Design review of an antibody Fv against an AMP-binding enzyme C-terminal domain

The binder covered an acidic helix on the target, the loop that follows it and a neighbouring patch formed by a histidine and a proline. The target was an AMP-binding enzyme C-terminal domain-containing protein from a Hydrogenedentes bacterium, and the sequence shown may be only one domain of it. All structures and binding outcomes here are predictions from modelled interfaces, not measurements.

Target sequence: MSYKVIEETLLKHPDVVEVCAIAVPKPSKEREAKAFVVLREGRKATAEELKEFLCSQVNGLSEKVEVQVIDELPKSSTGAVLRRELVKLC

Starting Fv: VH: QVQLQESGPGLVKPSETLSVTCTVSGGSISSGPSLLGWIRQPPGKGLEWIGSIFLSGFAFYNPSLKSRVTISVDTSKNQFSLKLSSVTAADTAVYYCARWNLEVKSDSGGYTRGESFHWGQGTLVTVSS VL: DIQMTQSPSTLSASVGDSVTITCRASQSINSRLAWYQQKPGKAPKLLIYKATTLQSGVPSRFSGSGSGTEFTLTISSLQPDDFATYYCQQYNITPFTFGQGTKLEIK

Structure prediction before any mutation:
């Protein structure tokens, strides 16, 4: 599973500002990865829309990827995304 | 029960723009997450997906139709539309609108793709001089 | 692009027969396959989605099987209403594509 491809694909959606995709800590057939998406203010895209677009562009994702819209990505004082904080949201 | 009805011009001259509108009735186009689409069928031939649009207004298209196609949605009118520019006789077809439901929650707490959709009745558009 | 190839193109059968129509994808579509029935002058009608799941209101004599690249639609105990053209469609990867169709004719 290419997390970079997931992130790059979701960033093609005009409502999407930031994306971080991670492996889920307890994977199953229907839950291997999760993409956390931050939208532009006032935008209407839904998790369902973003997942449908992603899965229609990248073969092999099927039902293995979740998408969640969040207000902001957790970041360090230097601006790096804190993936360990995102794991807690899984 | 949601129903879809196409409204089109019937006849379009070559090089002009073909425009078809789909009106949703029996419910709101915005009643749940959905993917709205256009499919066409030349008389006596098979089916071709033209493109689709999300309620957010984000559309994507069959590469075979590239820059000639625009799909738009107007939720206030309960409608979505297809425009196909620079038409030729090869664009003569029955044009169908369709709606795909996206909201199916899996047992794992995730979401899955839509599992069912309805088609409109279709409208024939003929491209002729 | 994923090409969908149906066989046969035309199938003759009698009321009461059982028939099988096949659909092959040029690359894996997992189970993201739909089957449609179309009668002249009418829109396609969804029969089966996710390769095997029967759409509500469709008679149980229709069944689907397969995954990956090879799929079948089986119609057991054909009724007069079943003589129509059948299409498969993949909805896994854009562009979404249809098979060329199978015309089921009365013998």
């Amino acid at each position: 599973m290419s997390y970079k491809v997931i992130e790059e694909t979701l960033l093609k959606h005009p409502d999407v500002v930031e994306v971080c995709a991670i492996a889920v800590p307890k994977p199953s057939k229907e839950r291997e990865a999760k993409a956390f998406v931050v939208l532009r203010e006032g935008r209407k895209a839904t998790a369902e829309e973003l997942k449908e677009f992603l899965c229609s562009q990248v073969n092999g994702l099927s039902e293995k990827v979740e998408v969640q819209v969040i207000d902001e990505l957790p970041k360090s004082s230097t601006g790096a995304v804190l993936r360990r904080e995102l794991v807690k949201l899984c | 029960q949601v129903q879809l009805q196409e409204s089109g011009p019937g006849l379009v001259k070559p090089s002009e723009t073909l425009s078809v509108t789909c009106t949703v009735s029996g419910g709101s186009i915005s009643s749940g997450p959905s993917l709205l689409g256009w499919i066409r069928q030349p008389p006596g031939k098979g089916l071709e997906w033209i493109g689709s649009i999300f309620l957010s207004g984000f559309a994507f298209y069959n590469p075979s139709l590239k820059s000639r196609v625009t799909i738009s949605v107007d939720t206030s009118k309960n409608q979505f539309s297809l425009k196909l520019s620079s038409v030729t006789a090869a664009d003569t077809a029955v044009y169908y609108c369709a709606r795909w439901n996206l909201e199916v929650k899996s047992d794992s707490g995730g979401y899955t793709r839509g599992e069912s959709f309805h088609w409109g009745q279709g409208t024939l558009v003929t491209v002729s001089s | 692009d994923i090409q969908m190839t149906q066989s046969p193109s035309t199938l003759s059968a009698s009321v009461g027969d059982s028939v099988t129509i096949t659909c092959r994808a040029s690359q894996s579509i997992n189970s993201r396959l739909a089957w449609y029935q179309q009668k002249p002058g009418k829109a396609p009608k969804l029969l089966i989605y996710k390769a095997t799941t029967l759409q509500s209101g469709v008679p149980s004599r229709f069944s689907g099987s397969g995954s990956g690249t090879e799929f079948t639609l089986t119609i057991s105990s054909l009724q007069p209403d079943d003589f129509a053209t059948y299409y498969c469609q993949q909805y896994n990867i854009t562009p979404f594509t249809f098979g060329q169709g199978t015309k089921l004719e009365i013998k």

Numbering runs sequentially along each chain and follows no antibody scheme. Binder residues are marked heavy or light.

At the start, heavy Phe54 in CDR-H2 lay across target Glu49, Glu52 and Phe53. Heavy Phe58 covered target His13, Pro14 and Phe53, and heavy Ser56 hydrogen bonded to target Glu49. CDR-H3 met target Glu48 and Glu52, with heavy Arg113 forming a salt bridge to the latter. The light chain held the end of the helix and the following loop, from target Ser56 to Ser62, largely through hydrogen bonds. Each design was built on the best one so far, called the baseline, and compared with it.

The first design changed heavy Ser106 to Thr and light Phe96 to Tyr, and predicted affinity increased. Heavy position 106, in CDR-H3, made no lasting contact with the target in either form. Light Tyr96, in CDR-L3, rested against target Ser56 as the phenylalanine had. Nearby, light Ile93 gained contact with target Gln57, while heavy Arg113 lost its salt bridge. A small settling of CDR-L3 may have helped, but these contacts offer no clear explanation. Both substitutions were carried forward.

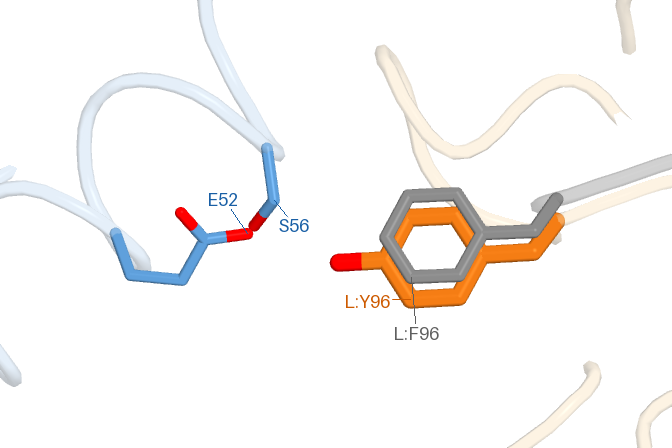
Light Phe96 to Tyr beside target Glu52 and Ser56, with the old side chain in gray, the new one in orange and target residues in blue. The close-ups each come from a single predicted structure, whose polar contacts are dashed; a bond that most other predictions lack is treated as absent in the text.

Heavy Leu102 to Tyr, together with light Arg32 to Lys, outperformed the baseline in silico. In that baseline the CDR-H3 leucine touched only target Glu52, whereas the tyrosine reached Glu48 as well. A broad ring can lie along the carbon portions of glutamate side chains, which may suit this helix face. In CDR-L1, light Arg32 had formed a salt bridge with target Glu52, and the lysine only grazed it. Neither substitution was tested alone, and the pair became part of the baseline.

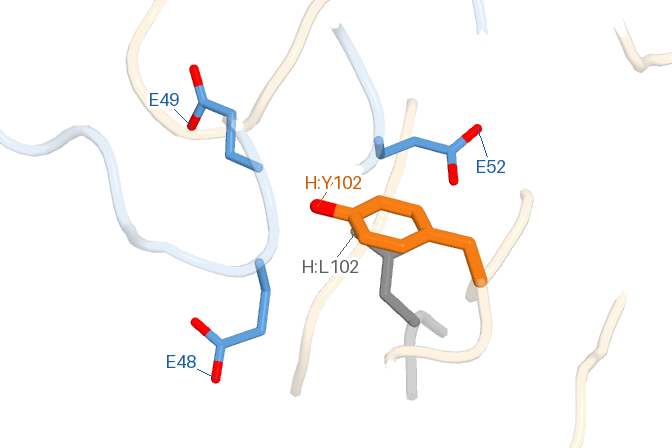
Heavy Leu102 to Tyr, with target Glu48, Glu49 and Glu52.

With heavy Phe54 to Ser and heavy Val104 to Leu, predicted affinity fell sharply. The model could not place the binder reliably, so there were no new contacts to read. Serine is far too small to replace a ring spanning target Glu49, Glu52 and Phe53, which is a plausible cause. The longer leucine may also have fitted poorly where the CDR-H3 valine had met target Glu48. The baseline stayed as it was.

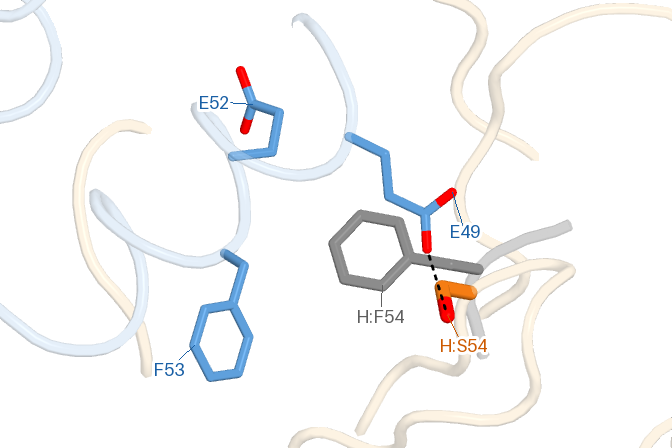
Heavy Phe54 to Ser, with target Glu49, Glu52 and Phe53.

Heavy Val104 to Ile and light Tyr96 to Gln were computed to be strongly unfavorable. Again no dependable binding position emerged. Isoleucine added only one carbon beside target Glu48, while glutamine removed a ring that had lightly brushed target Glu52 and Ser56. Light position 96 usually sits where the two antibody chains meet, so its ring may support the loops more than it grips the target. Neither substitution was kept.

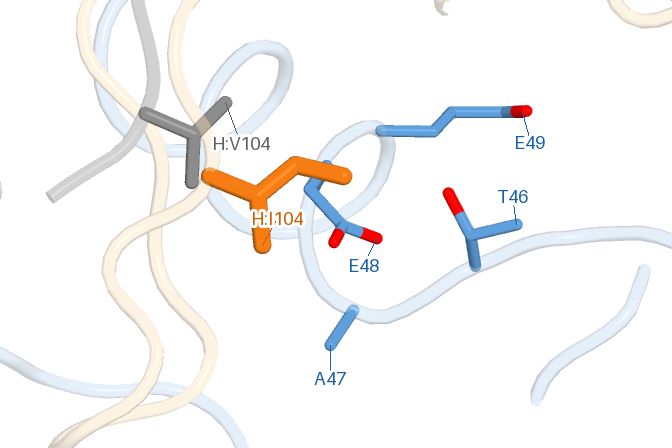
Heavy Val104 to Ile, laid onto the earlier design's pose, with target Thr46, Ala47, Glu48 and Glu49.

The next design combined light Asn30 to Ser with light Thr94 to Val, and it underperformed by a wide margin in silico. In CDR-L1, the serine traded a faint contact with target Asn59 for a hydrogen bond to Glu63. In CDR-L3, light Thr94 had made a backbone-to-backbone hydrogen bond with target Ser56 and a hydrogen bond to Gln57. Valine, similar in shape but lacking the hydroxyl, merely leaned on Ser56. Losing that polar anchor seems the likelier cause, and the design was set aside.

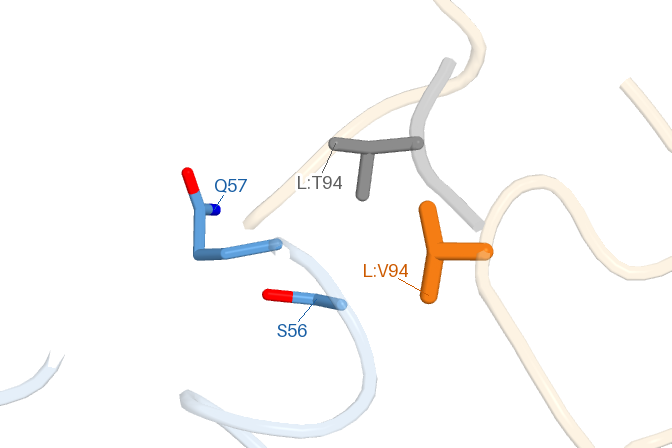
Light Thr94 to Val, with target Ser56 and Gln57.

Changing heavy Phe58 to Tyr and light Lys32 back to Arg decreased predicted affinity greatly. The tyrosine still covered target His13, Pro14 and Phe53, and the arginine restored the salt bridge with target Glu52, so the contacts do not account for the loss. The added hydroxyl may have been awkward in a largely nonpolar patch. Regaining a salt bridge was no guarantee of a better prediction, and both substitutions were dropped.

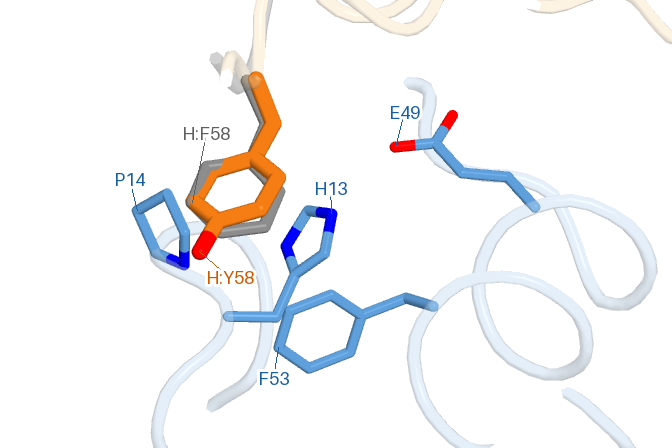
Heavy Phe58 to Tyr, with target His13, Pro14, Glu49 and Phe53.

Heavy Leu55 to Pro and heavy Trp100 to Arg were together expected to help. The CDR-H3 tryptophan had simply rested against target Glu52, whereas the arginine formed a salt bridge with it, a natural match for an acidic helix. Heavy position 55 had no stable target contact before or after, though proline may have stiffened CDR-H2. In the same loop, heavy Phe60 came into contact with target Phe53. Either substitution could have contributed, and both entered the baseline.

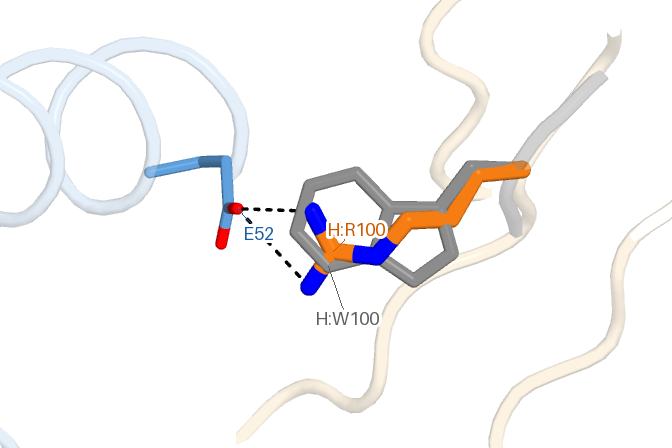
Heavy Trp100 to Arg, with target Glu52.

When heavy Phe58 to Ser was paired with light Gln27 to Tyr, predicted affinity dropped steeply. The serine found a hydrogen bond to target Asp15 but left His13, Pro14 and Phe53 without their covering ring, probably a poor exchange. Light position 27, in CDR-L1, only skimmed target Asn59 in either form. Elsewhere, light Asn30 shifted its hydrogen bond from target Ser62 to Asn59, and heavy Tyr111 no longer lay against target Glu63. The baseline was retained.

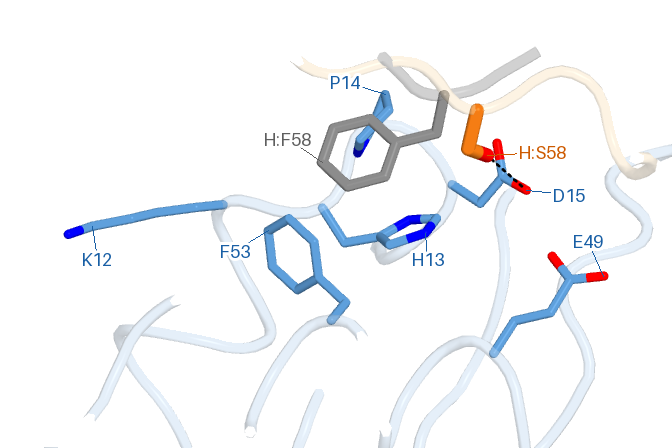
Heavy Phe58 to Ser, with target Lys12, His13, Pro14, Asp15, Glu49 and Phe53.

A design with heavy Ser56 to Asp and heavy Arg100 to Leu was expected to hurt binding badly. It gave no trustworthy model of the complex. Heavy Ser56 had touched target Lys44 and hydrogen bonded to Glu49, so aspartate would put a negative charge next to another. Leucine could not keep the salt bridge with target Glu52. Both substitutions made the binder less positive opposite an acidic surface, which may explain the result, and neither was carried forward.

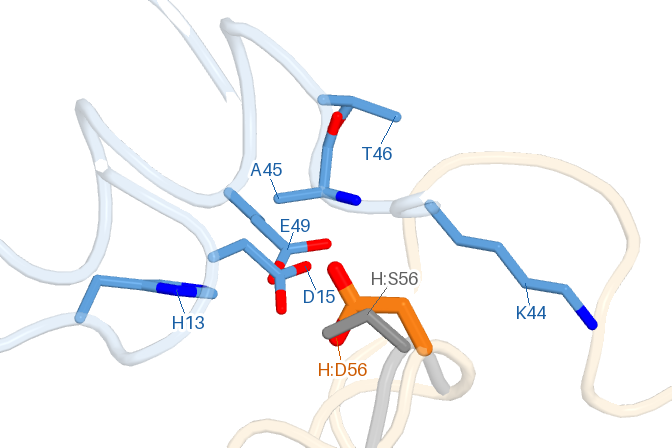
Heavy Ser56 to Asp, laid onto the earlier design's pose, with target His13, Asp15, Lys44, Ala45, Thr46 and Glu49.

After heavy Phe60 to Leu and light Ser28 to Thr, predicted affinity rose. The leucine kept the contact with target Phe53, so an aromatic ring was not needed there. The CDR-L1 threonine kept the backbone hydrogen bond to target Asn59. With the same partners on both sides, the reason for the gain was not evident, though a more comfortable fit against Phe53 is possible. This design became the baseline.

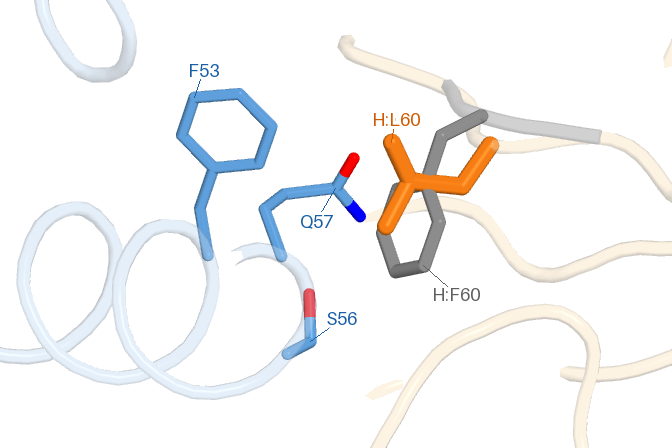
Heavy Phe60 to Leu, with target Phe53, Ser56 and Gln57.

Heavy Phe58 to Ile with light Asn92 to Ser underperformed the baseline in silico. Isoleucine preserved nonpolar contact with target His13 and Pro14 but did not reach Phe53. In CDR-L3, light Asn92 had hydrogen bonded to target Asn59, while the shorter serine made only glancing contact with Cys55, Ser56 and Asn59. Each substitution thus gave up an interaction, perhaps for lack of reach, and the pair was discarded.

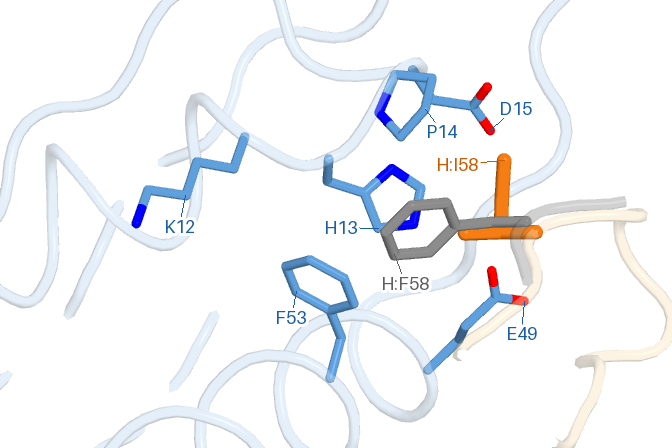
Heavy Phe58 to Ile, with target Lys12, His13, Pro14, Asp15, Glu49 and Phe53.

Light Thr94 to Asp and light Tyr96 back to Phe were computed to be highly unfavorable. The binder's placement became too uncertain to interpret. Phenylalanine at light position 96 had been compatible with the starting interface, which casts more suspicion on the aspartate. A charged carboxylate may be a poor replacement for the threonine that bonded to target Ser56 and Gln57. The baseline was unchanged.

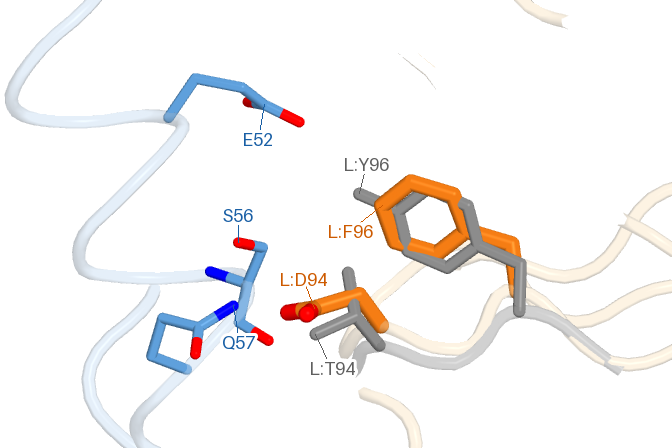
Light Thr94 to Asp and light Tyr96 to Phe, laid onto the earlier design's pose, with target Glu52, Ser56 and Gln57.

Heavy Phe54 to Trp, made alongside heavy Tyr102 to Gly, brought a large decrease in predicted affinity. Tryptophan kept the contacts with target Glu49, Glu52 and Phe53. Glycine lost target Glu48 and scarcely reached Glu52, and heavy Tyr111 lost its hydrogen bond to target Glu63. Removing the ring probably left a gap and loosened CDR-H3, although a cost from the bulkier tryptophan could not be excluded. Neither substitution was adopted.

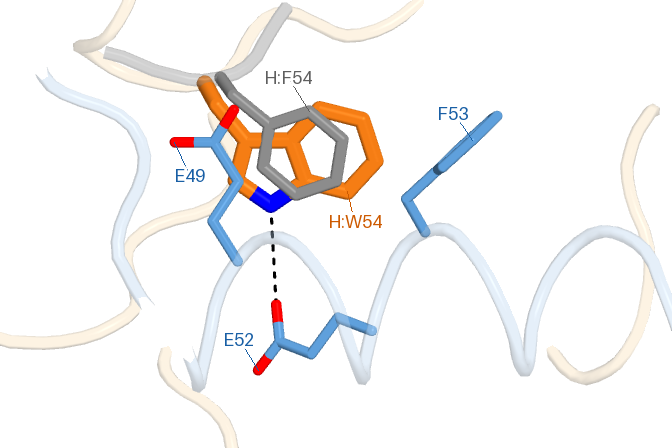
Heavy Phe54 to Trp, with target Glu49, Glu52 and Phe53.

For heavy Val104 to Asn with light Thr94 to Arg, predicted affinity fell far below the baseline. No credible binding arrangement was found. Asparagine put a polar group where valine had met target Glu48, and arginine put a long, charged chain at the close backbone contact with target Ser56. Either could have disturbed the fit, and the added positive charge did not rescue the design. It too was set aside.

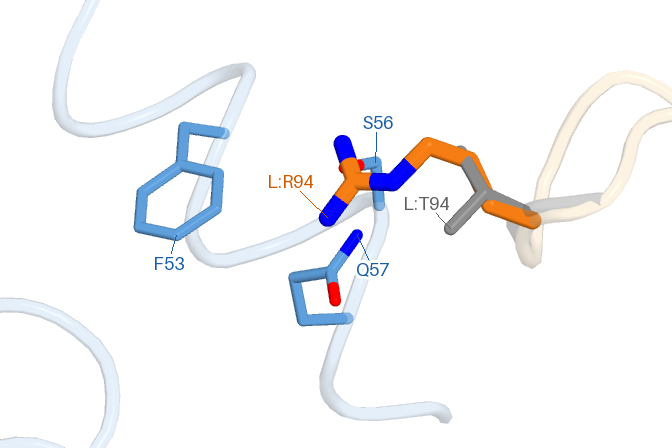
Light Thr94 to Arg, laid onto the earlier design's pose, with target Phe53, Ser56 and Gln57.

Heavy Phe54 to Tyr and heavy Phe58 to Ser were expected to hurt considerably. The modelled binder took a different position, with heavy Tyr54 against target Pro74, Leu82 and Glu85, and heavy Ser58 against Leu82. Both residues had left the surface around target Phe53, suggesting that the two phenylalanines had helped hold the Fv there. These substitutions were not kept.

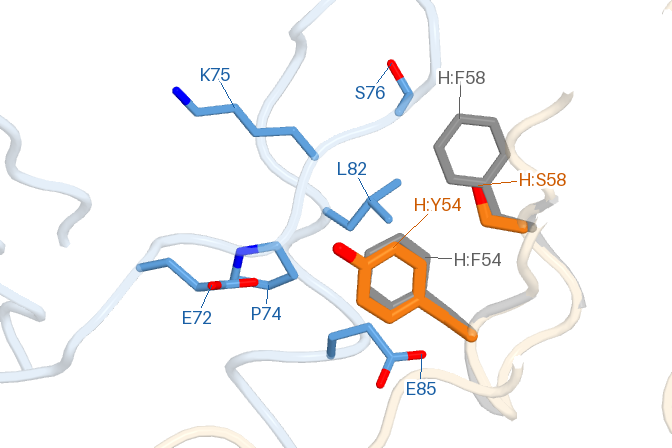
Heavy Phe54 to Tyr and heavy Phe58 to Ser, with the old binder laid onto the new pose, near target Glu72, Pro74, Lys75, Ser76, Leu82 and Glu85.

The best design overall was the baseline reached with heavy Phe60 to Leu and light Ser28 to Thr. It also carried heavy Pro55, Arg100, Tyr102 and Thr106, and light Lys32 and Tyr96. It far outperformed the starting Fv in silico, and its interface was modelled with confidence.

Final Fv: VH: QVQLQESGPGLVKPSETLSVTCTVSGGSISSGPSLLGWIRQPPGKGLEWIGSIFPSGFALYNPSLKSRVTISVDTSKNQFSLKLSSVTAADTAVYYCARRNYEVKTDSGGYTRGESFHWGQGTLVTVSS VL: DIQMTQSPSTLSASVGDSVTITCRASQTINSKLAWYQQKPGKAPKLLIYKATTLQSGVPSRFSGSGSGTEFTLTISSLQPDDFATYYCQQYNITPYTFGQGTKLEIK

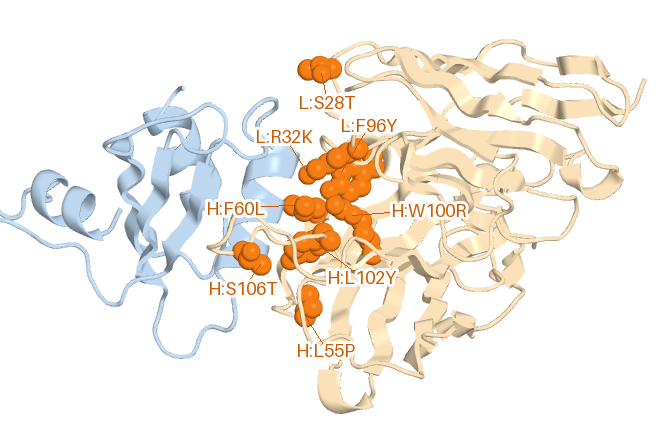
The whole final complex, with the target in pale blue, the binder in pale orange and side chains that differ from the start as orange spheres.

Because substitutions came in pairs, the preferences at single positions remain inferences. Around target Phe53, the predictions favored a nonpolar cluster of heavy Phe54, Phe58 and Leu60, with Phe58 also covering target His13 and Pro14. Along the acidic helix, they favored a small neutral donor at heavy 56 for target Glu49, arginine at heavy 100 for Glu52, tyrosine at heavy 102 across Glu48 and Glu52, and a compact valine at heavy 104. At the edges of the final model, heavy Lys105 bonded to the backbone of target Glu30, and heavy Tyr111 to target Glu63.

The end of the helix and its loop were best served, in the predictions, by neutral hydrogen bonding residues: light Thr94 for target Ser56 and Gln57, light Thr28 and Asn92 for Asn59, and light Asn30 for Ser62, with light Ile93 lying along target Ser56 to Asn59. Every design that replaced heavy Phe54, Phe58 or Val104, or light Thr94, had lower predicted affinity, even when the replacement was conservative. The predictions also argued against stripping the ring from heavy 102 or light 96, placing an acid beside target Glu49, and trading broad nonpolar contact for an isolated hydrogen bond.